# Tuning a nanobody against a PepSY domain protein

The target is a PepSY domain-containing protein from Alphaproteobacteria, possibly a single domain of it. The site of interest spans a helix and neighboring strands and loops.

Target sequence: MRKSLAILFLFATLGATGLARADEDDCTVPMAQWQPREAVQRVAAEQGVTVRRIKIDDGCYQINGRDASGRKVEIKVNPQTLEVIDIEYDD

Starting nanobody (VHH): QVQLQESGGGLVQPGGSLRLSCAASGSISGSGTAGWYRQAPGKQREPVAISYGGPLTIYAEPVKGRFTISRDNAQNKVYLQMNSLKPEDTAVYYCWLRKRLSTERSWGQGTQVTVSS

Predicted structure:
Amino acid sequence: MRKSLAILFLFATLGATGLARADEDDCTVPMAQWQPREAVQRVAAEQGVTVRRIKIDDGCYQINGRDASGRKVEIKVNPQTLEVIDIEYDD
Amino acid sequence: QVQLQESGGGLVQPGGSLRLSCAASGSISGSGTAGWYRQAPGKQREPVAISYGGPLTIYAEPVKGRFTISRDNAQNKVYLQMNSLKPEDTAVYYCWLRKRLSTERSWGQGTQVTVSS
Repeated sequence: MRKSLAILFLFATLGATGLARADEDDCTVPMAQWQPREAVQRVAAEQGVTVRRIKIDDGCYQINGRDASGRKVEIKVNPQTLEVIDIEYDD
Repeated sequence: QVQLQESGGGLVQPGGSLRLSCAASGSISGSGTAGWYRQAPGKQREPVAISYGGPLTIYAEPVKGRFTISRDNAQNKVYLQMNSLKPEDTAVYYCWLRKRLSTERSWGQGTQVTVSS
């Protein structure tokens, strides 16, 4: 049973149809507030990801690596909070 | 499915202290990320403190040096010690937990903290 109780705080009657095509994964954190790359590596390790590369994409950190089962994974994280924003598997 | 329940909120004078607790129905051992968000009236929910299961912790700038997150994995609890409270700390505080390699977070119901003279 993998049902999370999602707290629906997106108020929804938005006329942001044009903005809905914009990627909400963009990060707008000022560089002075970014966590260091070493912290990103620690987050990856705690998540069971073997890091191949960490880069900056759309203002966010992106972790390229492999999960515990060996699958290639791309993880986008907020550079200040290091919270996972998006996860994509290759293959 | 992990369920979370916060406690320890209340009314406190400026300069006071509170300790929030978050009880989880399942294991929170070091494979999970846990933290606290808060939401003041009329404002967006914002991060307060995050624990990644190891020594890494992250605090929002307004609370650095005043708030401390900690975990008791044996009791499946997460704590937020809040010292030197200010009126701008008034908010509903939410505990959350995220499993490894997931974008989904489990949220508690929230506990009100009010700092007022």

All structures and binding effects described here are predictions, and none has been measured. Numbering runs sequentially along each chain, with no antibody scheme. Each variant is built on the template, meaning the best design so far. The first template is the starting nanobody, which has no reliable placement on the target.

1. Is this binder improved by Y52->F/E104->P, which removes a hydroxyl in CDR2 and trades an acid for proline in CDR3? Neither original residue has known contacts. It appears not; predicted binding worsens. The variant cannot be placed reliably either, so contacts offer no explanation.

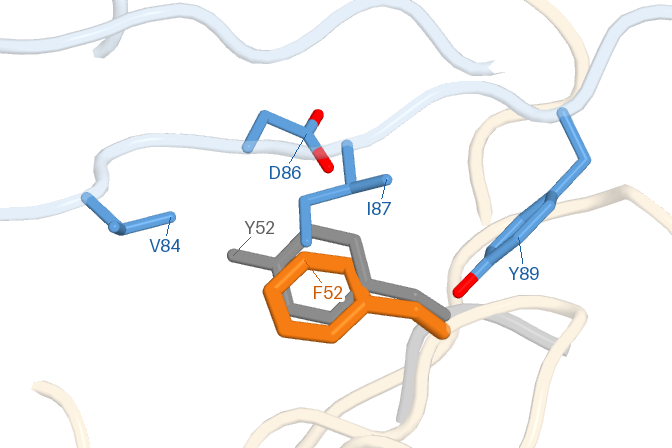
Y52->F (old side chain gray, new orange) with target V84, D86, I87 and Y89 (blue), the old binder overlaid on the new pose. Dashes in these pictures mark polar contacts in a single prediction; the description keeps to bonds found in a majority of the models.

2. Is G53->I/S102->G/R105->G a help, a hindrance or neither? It adds bulk to CDR2 and strips two side chains from CDR3, all at positions with unknown partners. A hindrance, by prediction. The binding mode stays uncertain, as does the cause.

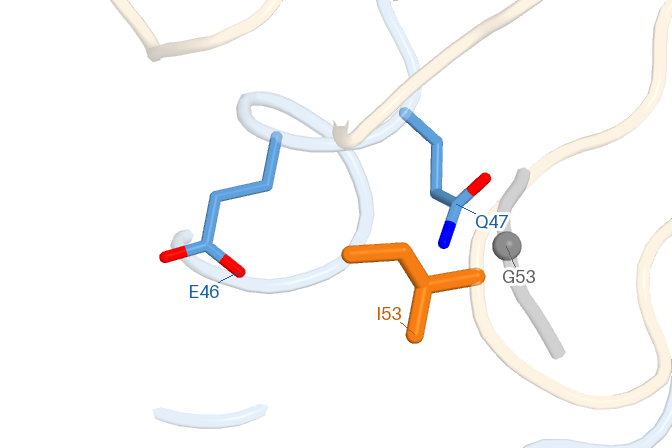
G53->I with target E46 and Q47, the old binder overlaid on the new pose.

3. What would you expect from T33->S/R105->K, conservative substitutions in CDR1 and CDR3 with no contacts yet to go on? Expect stronger binding, probably, and this becomes the template. The nanobody now settles into a pose where its K105 forms a salt bridge with target E83, while S33 has no steady partner. The charge pair plausibly anchors CDR3, though neither substitution is tested alone.

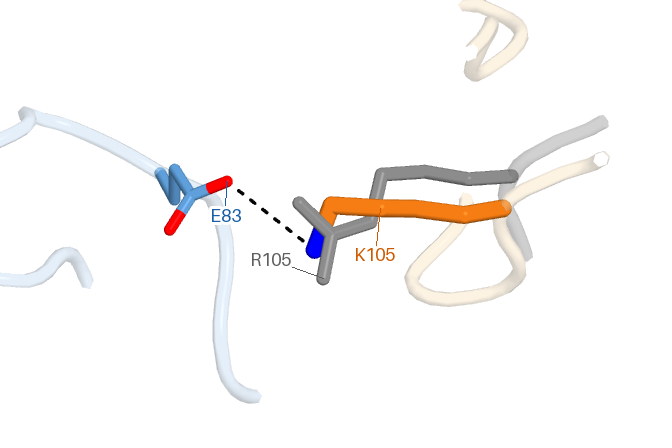
R105->K with target E83.

4. Is Y52->F/G53->T an improvement over the template? In CDR2, Y52 rests against target V43 and L82 and hydrogen-bonds to the backbone of T81, L82 and E83, while G53 grazes target E46. No, it is predicted to be about on par, so the template stays. F52 lies against target V43, E46 and L82 without those bonds, and T53 gains a backbone hydrogen bond to E46. Gains and losses may cancel.

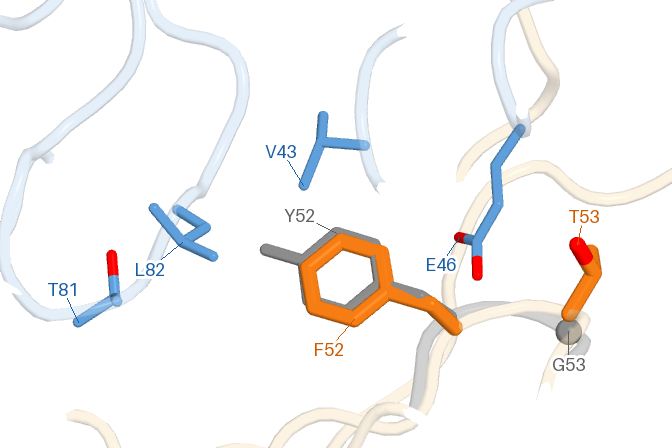
Y52->F/G53->T with target V43, E46, T81 and L82, the old binder overlaid on the new pose.

5. Does G54->D/P55->G/S102->T improve the binder? G54 and P55 in CDR2 only brush target E46, as S102 in CDR3 does V84 and I87. It appears so; predicted binding improves, and all three carry forward. D54 makes a salt bridge with target R42, G55 grazes that arginine, and binder L56 now leans on it. T102 remains peripheral. Replacing rigid proline may let the loop present its new acid, but the contributions cannot be separated.

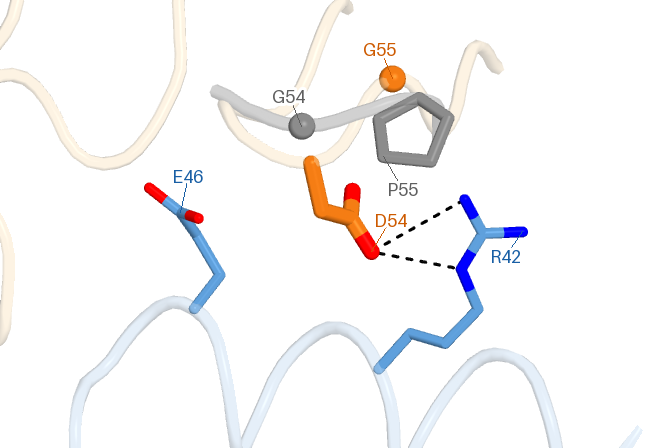
G54->D/P55->G with target R42 and E46.

6. What is your verdict on T102->I: help, hindrance or neither? This CDR3 threonine only skims target V84 and I87. A predicted hindrance. I102 just reaches I87, and the binder loses packing of I58 on target Q35, L101 on Q47 and T103 on D86. Binder G53 gains a backbone hydrogen bond to target E46, but D54 now sits near that like charge. The larger, greasier side chain seems to shift the whole interface.

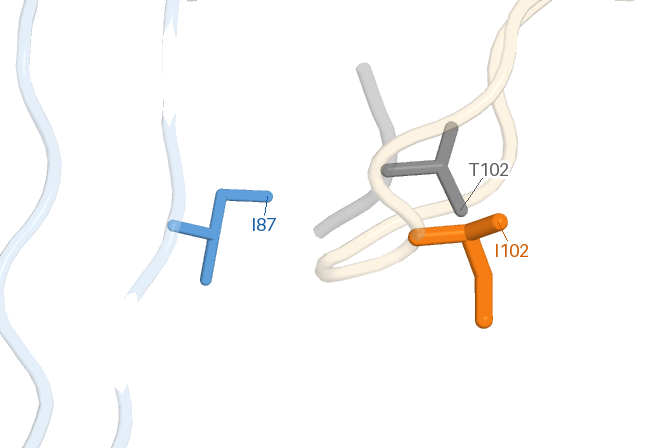
T102->I with target I87.

7. What should happen with I50->T/K105->Y? I50 in CDR2 sits against target T81 and E83, and K105 in CDR3 pairs with E83. Expect weaker binding, likely. T50 scarcely reaches T81, and Y105 exchanges the salt bridge for a hydrogen bond to the target's V84 backbone. That is probably poor compensation for taking both packing and a countercharge from E83.

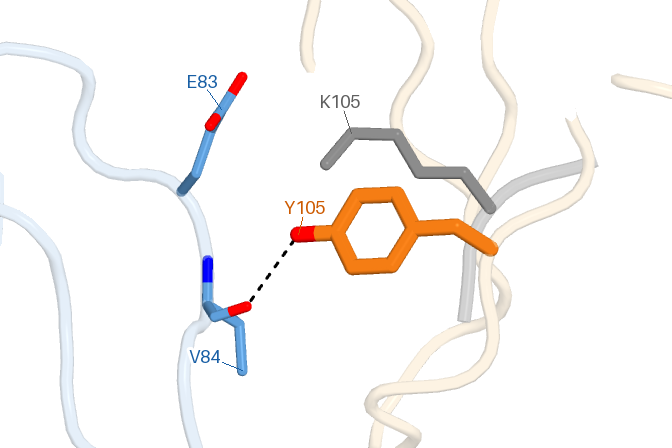
K105->Y with target E83 and V84.

8. Does A34->M/G53->T beat the template? A34 in CDR1 has no steady target contact, and G53 in CDR2 just brushes target E46. Yes, it is a predicted improvement and the new template. T53 hydrogen-bonds to E46 through both backbone and side chain, a natural fit for a carboxylate. M34 has no steady partner either, but an indirect contribution through loop shape remains possible.

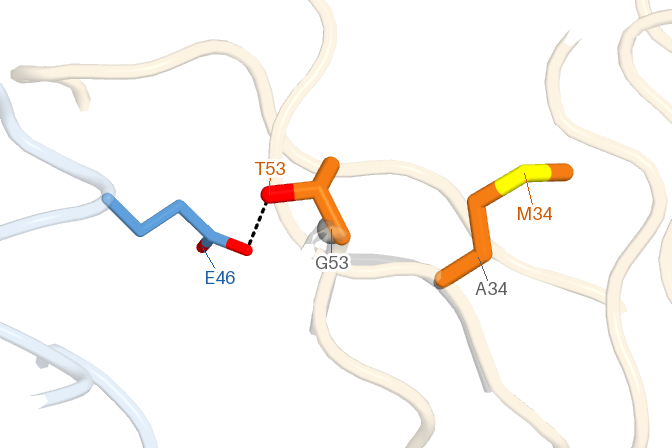
A34->M/G53->T with target E46.

9. Is the binder improved by D54->N/G55->K/T103->S? In CDR2, D54 pairs with target R42 and G55 grazes it, while T103 in CDR3 lies against target D86 and I87. It appears not; predicted binding worsens sharply, and no dependable pose remains. Removing an acid and adding a lysine beside R42 could turn attraction into repulsion, and losing threonine's methyl group may also cost packing.

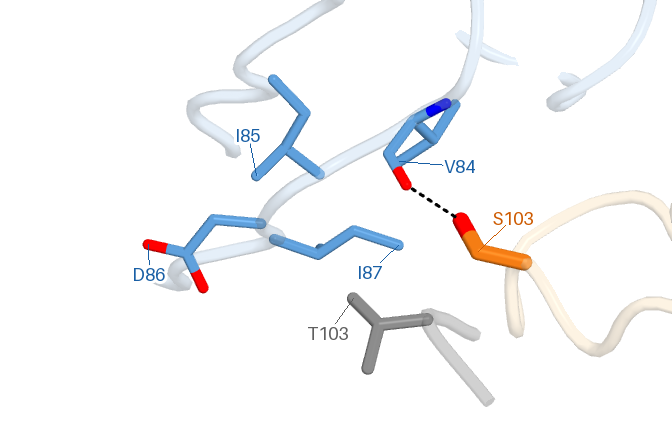
T103->S with target V84, I85, D86 and I87.

10. Would T53->Y help, hinder or do neither? This CDR2 threonine holds target E46 by backbone and side-chain hydrogen bonds. It is predicted to hinder. Y53 keeps the backbone bond and rests against E46, but the side-chain bond is gone. Tyrosine's hydroxyl probably sits too far out to do the same job.

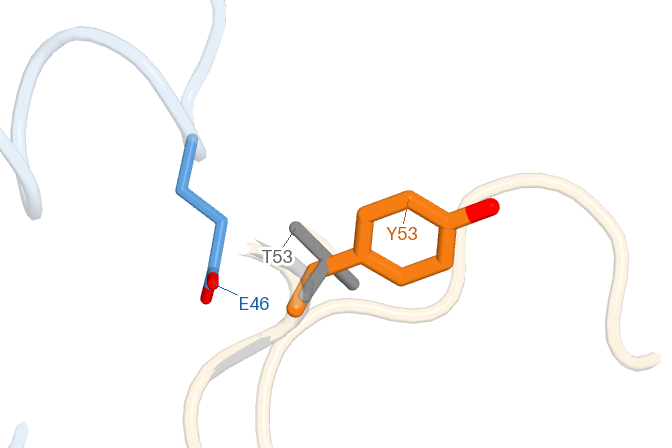
T53->Y with target E46.

11. What would you expect of T103->R, at a CDR3 position nestled against target D86 and I87? Expect much weaker binding, likely. The nanobody can no longer be placed with confidence. Although arginine could in principle pair with D86, this spot on the strand may only accommodate a compact residue.

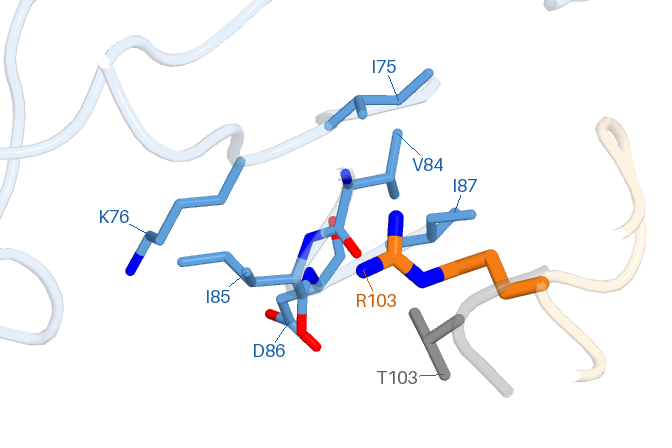
T103->R overlaid on the earlier pose, with target I75, K76 and V84 through I87.

12. Is I58->V/R100->A an advance on the template? I58 in CDR2 touches target Q35, T81 and L82, and R100 in CDR3 lies along E46 and Q47. No, the prediction is a step backward. V58 keeps T81 and L82 but loses Q35, and A100 keeps only Q47. Both shorter side chains cover less of the target, and either could be responsible.

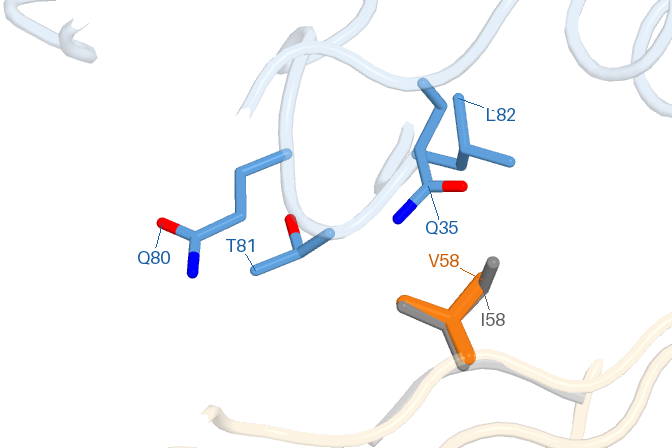
I58->V with target Q35, Q80, T81 and L82.

13. Does G32->D/R98->V make a better binder? G32 in CDR1 skims target E46, while R98 in CDR3 hydrogen-bonds to target Q47 and leans on V84. It appears not; computed binding weakens. D32 still only skims E46, and V98 has no steady contact. Binder T53 and L101 gain packing, but S33 and R100 lose contacts with E46, T103 loses target D86, and D54 ends up near E46. Lost reach and crowded negative charges may both matter.

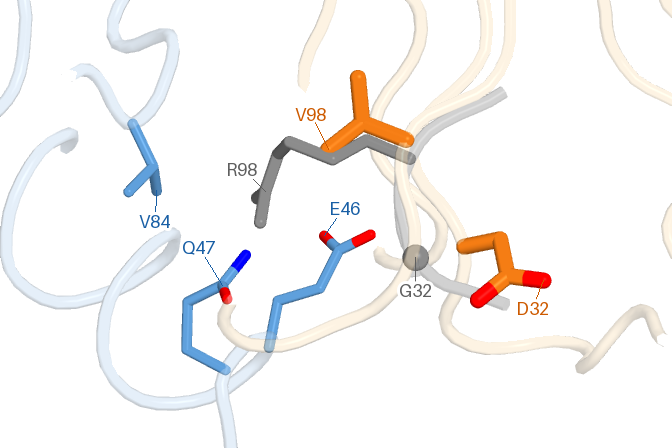
G32->D/R98->V with target E46, Q47 and V84.

14. How would you judge R100->Y/T103->N: help, hindrance or neither? In CDR3, R100 meets the target helix at E46 and Q47, and T103 meets the strand at D86 and I87. A large hindrance, in the prediction. With no trustworthy pose to inspect, one can only suspect that the rigid ring or the polar amide fits poorly.

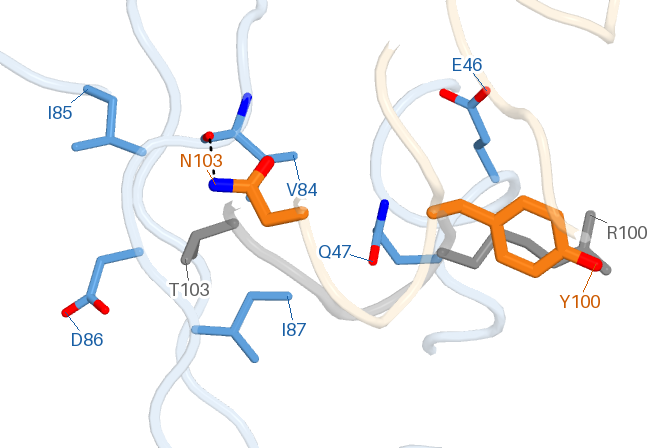
R100->Y/T103->N with target E46, Q47 and V84 through I87.

15. What would Y52->F do by itself? The CDR2 tyrosine currently contacts target V43, E46 and L82 and hydrogen-bonds to the backbone of T81 and L82. Expect stronger binding, probably, and F52 joins the template. The ring keeps its packing without the hydrogen bonds, and binder T53 gains packing against E46. Dropping the hydroxyl may let the loop seat more closely. Variants 1 and 4 include this substitution without a gain, so the benefit seems to depend on the surrounding sequence.

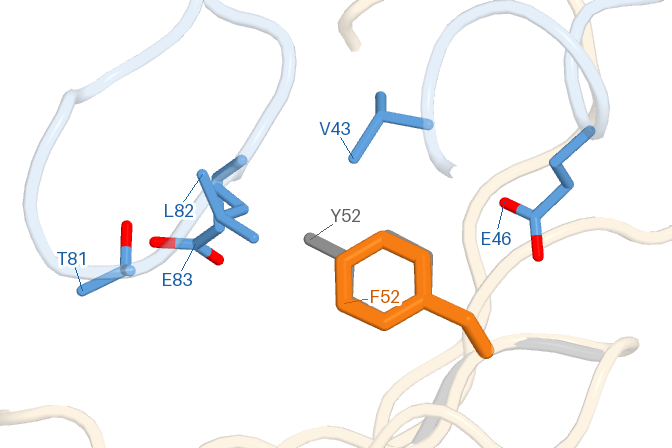
Y52->F with target V43, E46, T81, L82 and E83.

16. Is R100->K/T102->W better than the template? In CDR3, R100 lies against target E46 and hydrogen-bonds to its backbone, while T102 grazes V84 and I87. No, it is predicted to be a long step backward, leaving the pose uncertain. Bulk at 102 may be disruptive, as variant 6 suggests, and lysine may not reproduce arginine's bonding geometry.

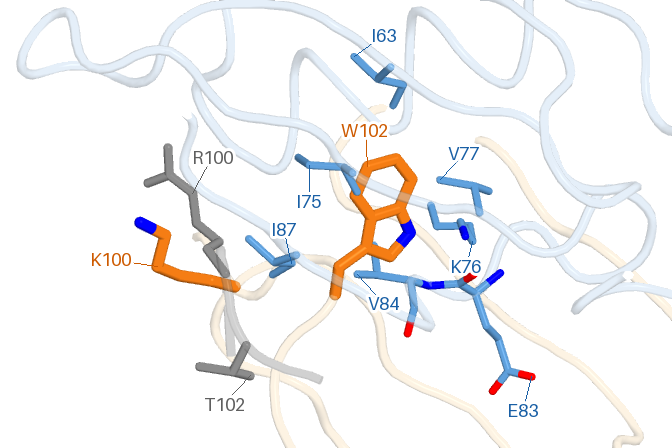
R100->K/T102->W overlaid on the earlier pose, with target residues including I75, V84 and I87.

17. Is the nanobody improved by R98->Y/L101->I? In CDR3, R98 rests on target V84, and L101 both touches Q47 and makes a backbone hydrogen bond to it. It appears not; predicted binding falls steeply. No reliable pose remains to explain why, though an aromatic ring or branching close to the backbone could distort the loop.

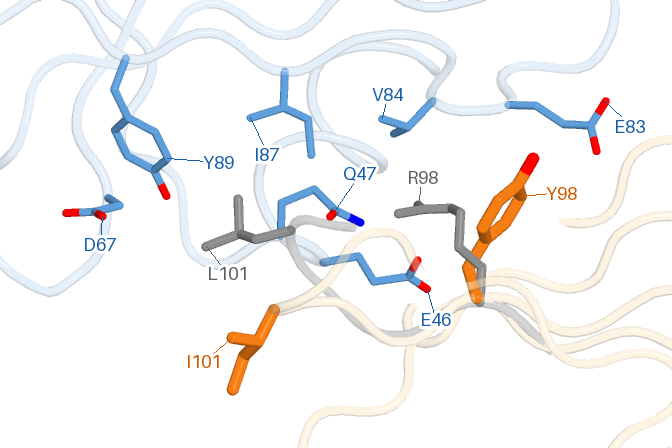
R98->Y/L101->I overlaid on the earlier pose, with target residues including E46, Q47 and V84.

18. Does F52->I/L56->W/R98->Q help, hinder or neither? In CDR2, F52 covers target V43, E46 and L82, and L56 covers A39 and R42; R98 in CDR3 touches V84. It hinders predicted binding. W56 adds target P36 and E38 and a hydrogen bond to Q35, while Q98 keeps V84 and bonds to its backbone. However, I52 retains only V43, and T53 loses its backbone bond to E46. Binder W96 gains packing on target E83 as Y37 and I50 lose theirs. The new contacts apparently cannot offset a loosened center.

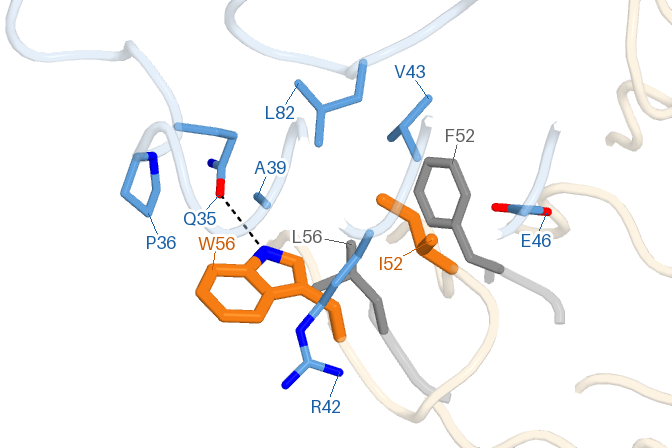
F52->I/L56->W with target Q35, P36, A39, R42, V43, E46 and L82.

The best design is variant 15, predicted to bind far better than the start and with a confidently modelled interface. It carries T33->S/A34->M/Y52->F/G53->T/G54->D/P55->G/S102->T/R105->K.

Final sequence: QVQLQESGGGLVQPGGSLRLSCAASGSISGSGSMGWYRQAPGKQREPVAISFTDGLTIYAEPVKGRFTISRDNAQNKVYLQMNSLKPEDTAVYYCWLRKRLTTEKSWGQGTQVTVSS

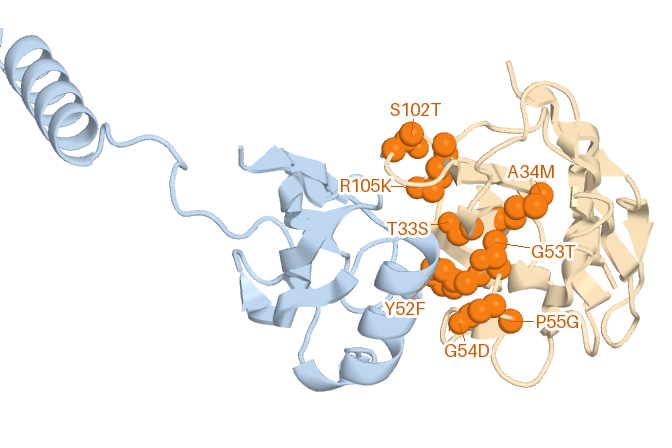
The final complex, with the target pale blue, the binder pale orange and side chains that differ from the start as orange spheres.

For this target, the predictions favor a nonpolar center flanked by complementary charges. In CDR2, that means phenylalanine at 52 against target V43 and L82, with sizeable aliphatic residues at 50, 56 and 58. A short hydroxyl-bearing residue at 53 suits target E46, an acid at 54 suits R42, and lysine at 105 suits E83, which also hydrogen-bonds to framework Y37. In CDR3, they favor keeping R98, R100, L101 and T103, which reach from target E46 and Q47 across to V84, D86 and I87.

The clearest things to avoid, each tested alone, are tyrosine at 53, isoleucine at 102 and arginine at 103. Combined substitutions also argue, less directly, against removing either salt bridge, shortening the packing side chains, placing another acid near target E46, or gaining contacts at the rim while giving up the aromatic center.